Antibody Fv substitutions against ribosomal processing cysteine protease Prp

The target is ribosomal processing cysteine protease Prp from Heliobacteriaceae.

Target sequence (residues cited without a prefix): MVKVTVYVDERQRILGFQALGHAGAAPRGQDVVCAGVSALTLSAVNGLEHFLGAEATEVSAPKPGNLSCLLRDPLAPEAAQTAQIILETMVLGLQQIAEVYPPFLHVEKRRCVPC

Starting Fv (H: for heavy and L: for light, each numbered sequentially): VH: QVQLPESGPRLVKPSETLSLTCSVSGEPVDSPDSLWTWIRQHPGKGLEWIGNILLPVLKKYSPSLKTRLTISIDTSKNQFYLRLNSATAADTAVYYCARSPVVPLSPGYYAYVMDVWGQGTTVTVSS VL: DIVMTQSPLSLPVTPGEPASISCRSSQSLLNSDGYTYLDWYLQKPGQSPQLLIYLVSKRASGVPDRFSGSGSGTYFTLKISRVEAEDVGVYYCMQSVQAPLTFGQGTKVEIK

Predicted starting complex, target first:
Amino acid sequence: MVKVTVYVDERQRILGFQALGHAGAAPRGQDVVCAGVSALTLSAVNGLEHFLGAEATEVSAPKPGNLSCLLRDPLAPEAAQTAQIILETMVLGLQQIAEVYPPFLHVEKRRCVPC
Amino acid sequence: QVQLPESGPRLVKPSETLSLTCSVSGEPVDSPDSLWTWIRQHPGKGLEWIGNILLPVLKKYSPSLKTRLTISIDTSKNQFYLRLNSATAADTAVYYCARSPVVPLSPGYYAYVMDVWGQGTTVTVSS
Amino acid sequence: DIVMTQSPLSLPVTPGEPASISCRSSQSLLNSDGYTYLDWYLQKPGQSPQLLIYLVSKRASGVPDRFSGSGSGTYFTLKISRVEAEDVGVYYCMQSVQAPLTFGQGTKVEIK
């Protein structure tokens, strides 16, 4: 099962995300979900870097199938709005995959107050 | 069983950097389900939250220390660190590290409680 | 910052009798999720703090049922139904509804 955790603040704005289990050899059926998650998450990371610059995020991929991307604080208001659009678009796509393939993808928003 | 021994110099000179290590055993320090927290206790006083880290990049610092404070993780050694620049006598305290597990309550909502603490290490800032 | 105020600051007790500690917050600790983020910690003499109660009334693992928490909004109480000698130490309330996390000043519980 691929797991994506989306970290949100008290106003439900996205702080970042972590994707686990979306790489490596996968059984038939799950391989399509892994590819979809990889495409959505990497496109979001690349979009954030392209539009806001590499300094707007901190990205960690210590091994295949473990990707985290966190917004640096603070962002200017325009950059923050752009980041939310990119990340919310990613989440919409992930949620659609999870609806179609429930055994293979879990998407969770996690409120993190002390973060 | 999770254990969190603190280590570092017991004496730090004013203006120097206070540096402490929390060695984590029984759990990966890069677990997505645990915040790693620093707390201190001044002589004869109560507890003060310093800051915490979740994954290498999600950090929150006490506003009073934010300009001098760095908390970081080393996954290869399974440790997390406290660095406090420009130390003064006001930084003299017992320093604790603690684990705050992510406790699920309802969809999207979690509690963060400090359920495991280190034994504490005393740091004196004095010339 | 949310200021946490404990009363009393010193509480001499007789073993076998009940004890009660209050904690007030400068703002409501009720979050939009319906939970109230108030915790209690005990620091026994010479030891690190330990979690007793979280989310107002939930006992941490291994905590005896003589400890109970209650309250809402801005006023909270920790009760010990029958104090034992091992219950001595300093009790702290803490809020985790917003950063910075803040503690009360502590209530020192000691045997008369």

All structures and outcomes here are computed by a structural model, so they are plausible but have not been checked by experiment.

The first mutant combines H:asparagine 52 to phenylalanine with L:asparagine 31 to aspartate. Predicted affinity rises, and it becomes the running best. L:Asn31 only grazes target Arg111, whereas the negatively charged aspartate forms a salt bridge with it. H:Phe52 rests against Pro114 but gives up the asparagine's hydrogen bond to that residue's backbone. The pose also shifts, taking H:Tyr112 away from Pro114. The charge pair is a plausible source of the gain, though this mutant cannot separate the two substitutions.

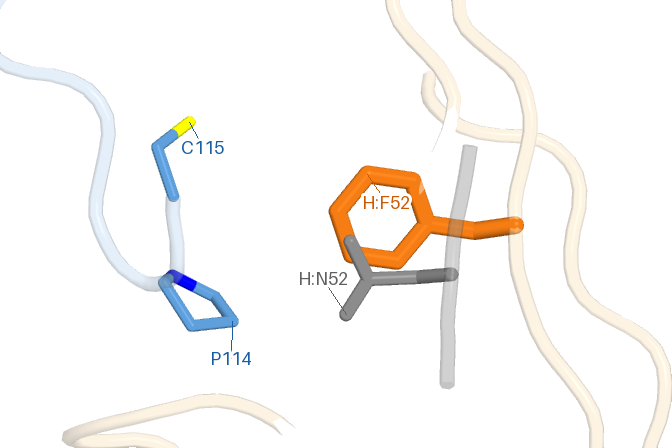
H:asparagine 52 to phenylalanine beside Pro114 and Cys115, with the old side chain gray, the new one orange and target residues blue. These views use one predicted model apiece and draw its polar contacts as dashes; the description keeps to bonds found in a majority of the models.

Changing H:valine 102 to proline is favored by the calculation and is carried forward. The valine in CDR-H3 hardly reaches Arg110, and the proline has no stable target contact. Elsewhere, H:Phe52 gains contact with Cys115 and H:Leu54 with Cys112, while the backbone hydrogen bond of H:Pro32 moves from Arg110 to Tyr7. Proline may help by restricting the loop's shape, since its own contacts do not explain the result.

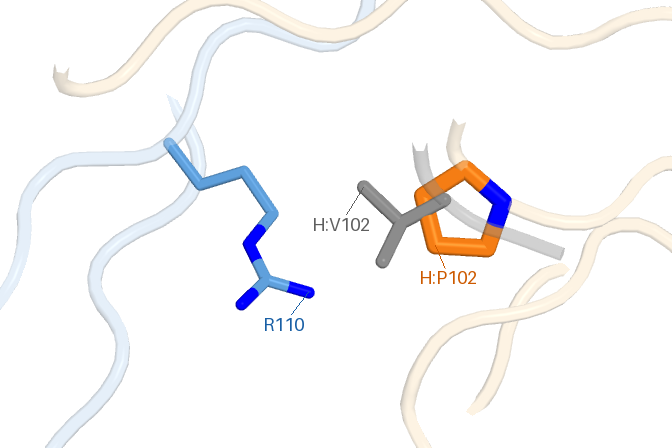
H:valine 102 to proline, shown with target Arg110.

With L:aspartate 31 to glutamate, predicted affinity is about the same, so the running best keeps aspartate. Both side chains form the salt bridge with Arg111. The site appears to need the negative charge more than a particular length, and it accommodates the extra methylene.

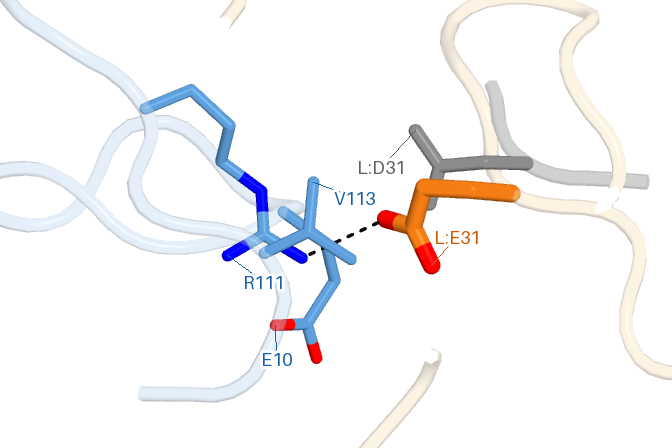
L:aspartate 31 to glutamate near target Glu10, Arg111 and Val113.

Pairing H:glycine 108 to asparagine with L:serine 96 to proline gives a large predicted gain, and both enter the running best. H:Gly108 makes a backbone-to-backbone hydrogen bond with Arg111; the asparagine makes one with Lys109 instead and lies against target Glu108. L:Ser96 only brushes Val113 and Pro114, while the proline's backbone hydrogen-bonds to Arg111. H:Pro102 now meets Arg110 too. CDR-H3 may be aligning better along the target strand, but neither substitution can be credited alone.

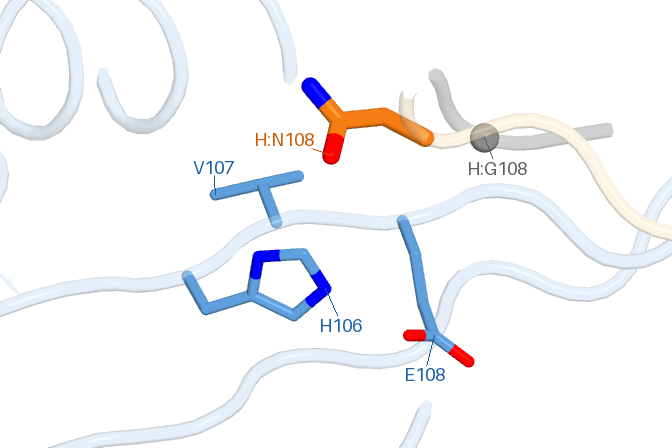
H:glycine 108 to asparagine by target His106, Val107 and Glu108, with the old binder superimposed on the new pose.

The next mutant carries H:leucine 58 to phenylalanine and H:alanine 111 to glycine. The pair is predicted to be harmless but no real help, and is not kept. The aromatic ring retains the leucine's contacts with Tyr7 and Leu70 and adds Leu15, while H:Gly111, like the alanine, scarcely meets Arg111. Leucine may already cover the useful part of this hydrophobic patch.

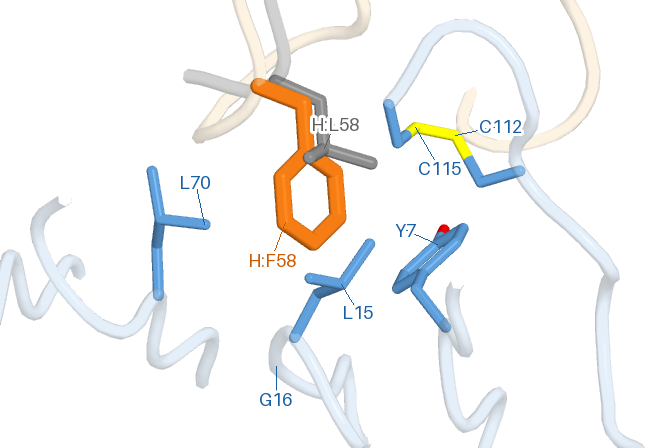
H:leucine 58 to phenylalanine among target Tyr7, Leu15, Leu70 and Cys115.

Reverting H:phenylalanine 52 to asparagine yields a better predicted binder, which becomes the running best. The ring lies against Cys112 and Pro114; the amide keeps contact with Pro114 and restores the hydrogen bond to its backbone. Nearby, H:Leu54 gains Cys112 and Cys115, and H:Leu55 gains Tyr7. A small polar residue seems to satisfy the backbone while leaving its neighbors room. This suggests that L:Asp31 drove the first mutant's gain, although the background has since changed.

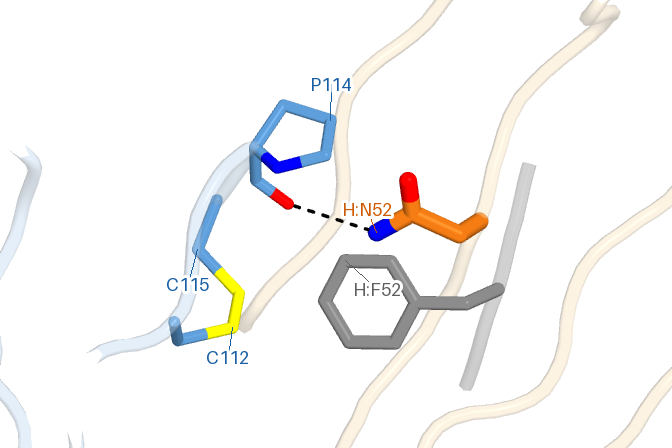
H:phenylalanine 52 to asparagine with target Cys112, Pro114 and Cys115.

Together, H:leucine 58 to methionine and H:tyrosine 112 to glutamine are disfavored by the calculation, and the running best stands. Methionine adds Leu15 and Cys115 to the leucine's contacts. H:Tyr112, however, hydrogen-bonds to Arg110, leans on Arg110 and Cys112, and pairs with the backbone of Arg111, whereas glutamine only skims these residues. Losing the ring is the likelier cause, as a flexible amide cannot offer the same broad surface.

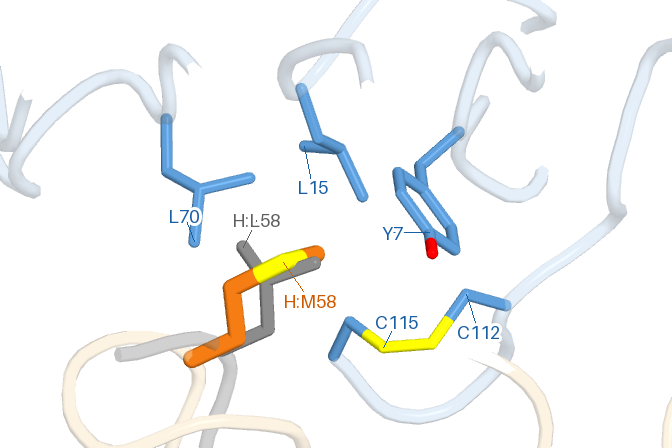
H:leucine 58 to methionine near target Tyr7, Leu15, Leu70 and Cys115.

In CDR-L1, L:serine 32 to alanine plus L:tyrosine 37 to glutamine produces a predicted loss, so neither is retained. Alanine lacks the hydroxyl that bonds to the backbone of Glu10. The tyrosine both hydrogen-bonds to Arg111 and rests against it, while glutamine makes only glancing contact. Either missing interaction could account for the result.

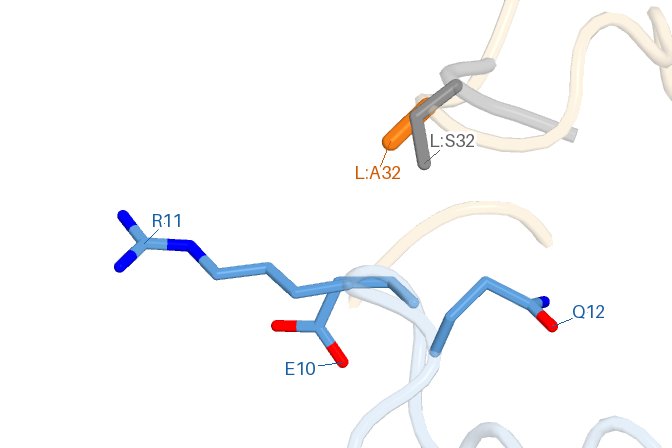
L:serine 32 to alanine beside target Glu10, Arg11 and Gln12.

For H:leucine 55 to serine with H:tyrosine 109 to phenylalanine, the calculation shows little difference, leaving the running best unchanged. Serine gives up the leucine's contact with Tyr7 and most of that with Leu70. Phenylalanine loses the hydrogen bond to Gln12 but still lies along Lys109 and Arg111. H:Leu35 gains contact with Cys112 and H:Leu58 with Leu15, which may compensate. In this combination, both the leucine and the tyrosine hydroxyl look dispensable.

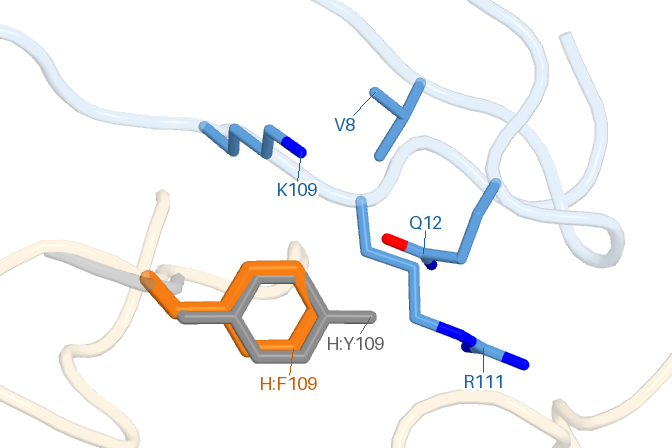
H:tyrosine 109 to phenylalanine with target Val8, Gln12, Lys109 and Arg111.

A mutant with H:proline 32 to alanine and L:leucine 101 to phenylalanine is a poorer predicted binder and is set aside. The local contacts do not explain this: alanine keeps the backbone hydrogen bond to Arg110, and phenylalanine keeps Pro114 while adding Val113. The losses occur elsewhere, including the backbone pairing of H:Tyr112 with Arg111 and the contact of H:Leu54 with Cys115. A looser CDR-H1 or a bulkier CDR-L3 could be disturbing the fit.

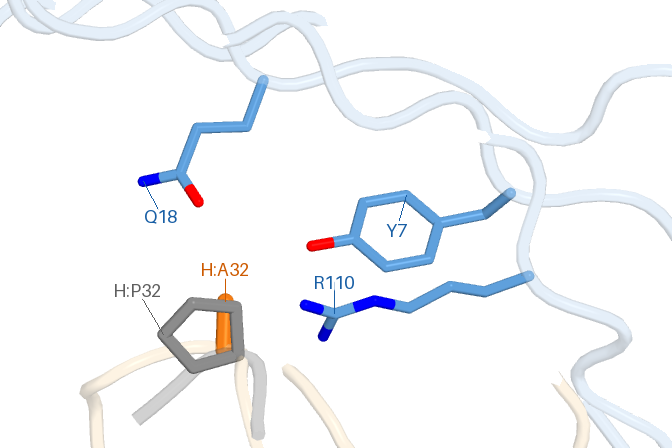
H:proline 32 to alanine near target Tyr7, Gln18 and Arg110.

When H:asparagine 52 to leucine accompanies H:tyrosine 109 to serine, predicted affinity falls sharply, and both are discarded. Leucine cannot make the side-chain hydrogen bond to the Pro114 backbone and hardly contacts that residue. Serine loses the tyrosine's hold on Gln12 and Lys109 and only brushes Arg111. The pose shifts, and H:Trp49 also leaves Pro114. Given that H:Phe109 is tolerated, the ring may be what matters there, but its share of this loss is unknown.

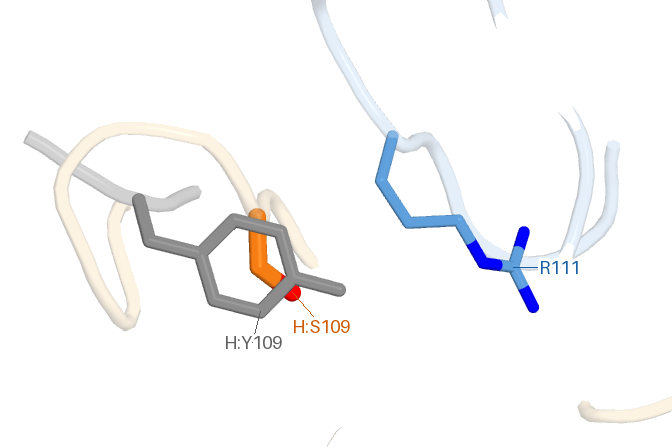
H:tyrosine 109 to serine by target Arg111, with the old binder superimposed on the new pose.

Combining H:asparagine 108 to alanine with L:leucine 101 to tryptophan is predicted to be very harmful, and the running best stays. Beforehand, H:Asn108 contacts Glu108 and pairs with the Lys109 backbone, while L:Leu101 sits against Pro114. The model finds no reliable placement for the mutant, so its contacts cannot be read. Crowding near Pro114 would fit both this result and the one with L:Phe101, but each includes a second substitution.

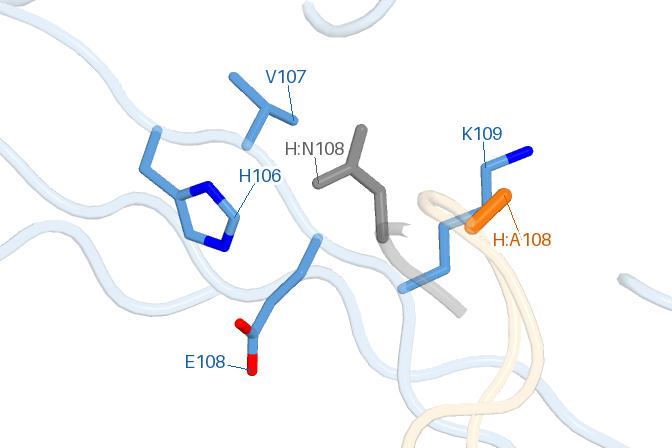
H:asparagine 108 to alanine by target His106 through Lys109, with the mutant superimposed on the earlier design's pose.

On its own, H:leucine 58 to methionine is roughly neutral in the calculation and is not adopted. It again extends the contacts from Tyr7 and Leu70 to Leu15 and Cys115, while H:Leu54 loses Cys112 and H:Leu55 loses Leu70. This neutrality points to H:tyrosine 112 to glutamine as the harmful member of the earlier pair.

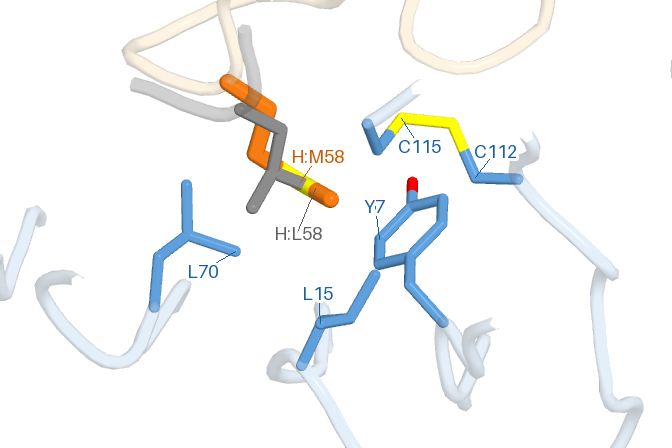
H:leucine 58 to methionine among target Tyr7, Leu15, Leu70, Cys112 and Cys115.

Taken alone, L:tyrosine 37 to glutamine brings a predicted loss and is dropped. The tyrosine's hydrogen bond and ring contact with Arg111 disappear, and glutamine finds no lasting partner. H:Leu54 and H:Leu55 also lose contacts, suggesting that the effect spreads across the interface. This substitution could explain the earlier CDR-L1 result by itself, so the value of L:Ser32 remains open.

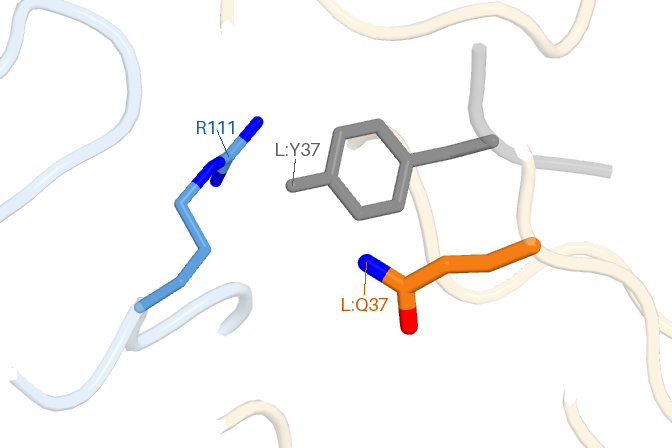
L:tyrosine 37 to glutamine beside target Arg111.

The best design overall carries H:valine 102 to proline, H:glycine 108 to asparagine, L:asparagine 31 to aspartate and L:serine 96 to proline, with the original H:Asn52 restored. It is a far better predicted binder than the starting Fv, and its interface is modelled with confidence.

Final sequence: VH: QVQLPESGPRLVKPSETLSLTCSVSGEPVDSPDSLWTWIRQHPGKGLEWIGNILLPVLKKYSPSLKTRLTISIDTSKNQFYLRLNSATAADTAVYYCARSPPVPLSPNYYAYVMDVWGQGTTVTVSS VL: DIVMTQSPLSLPVTPGEPASISCRSSQSLLDSDGYTYLDWYLQKPGQSPQLLIYLVSKRASGVPDRFSGSGSGTYFTLKISRVEAEDVGVYYCMQPVQAPLTFGQGTKVEIK

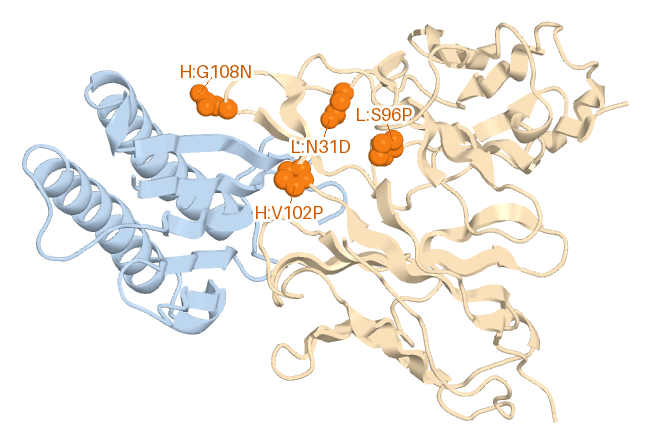
The whole final complex, with the target pale blue, the binder pale orange and side chains that differ from the start as orange spheres.

The predictions favor a binder that grips the target's C-terminal stretch, from Glu108 to Cys115. Arg111 is central, pairing with L:Asp33 and an acidic residue at L:31, where aspartate and glutamate fare alike, and resting against L:Tyr37. CDR-H3 follows the strand through backbone hydrogen bonds from H:Asn108, H:Tyr110 and H:Tyr112, while H:Asp33 pairs with Arg110. The calculation prefers tyrosine at H:112, probably an aromatic ring at H:109, proline at H:102, and H:Asn108 together with L:Pro96.

Around Pro114, the predictions favor a small hydrogen-bonding asparagine at H:52 and, less certainly, leucine at L:101. The patch formed by Tyr7 and Leu70 is more permissive: leucine, methionine and phenylalanine all serve at H:58, with no clear predicted reward for extra contact. The changes to avoid are glutamine in place of L:Tyr37 or H:Tyr112 and hydrophobic residues at H:52. Serine at H:109, alanine at H:32 or H:108, and large aromatics at L:101 also look risky, though that evidence comes only from paired substitutions.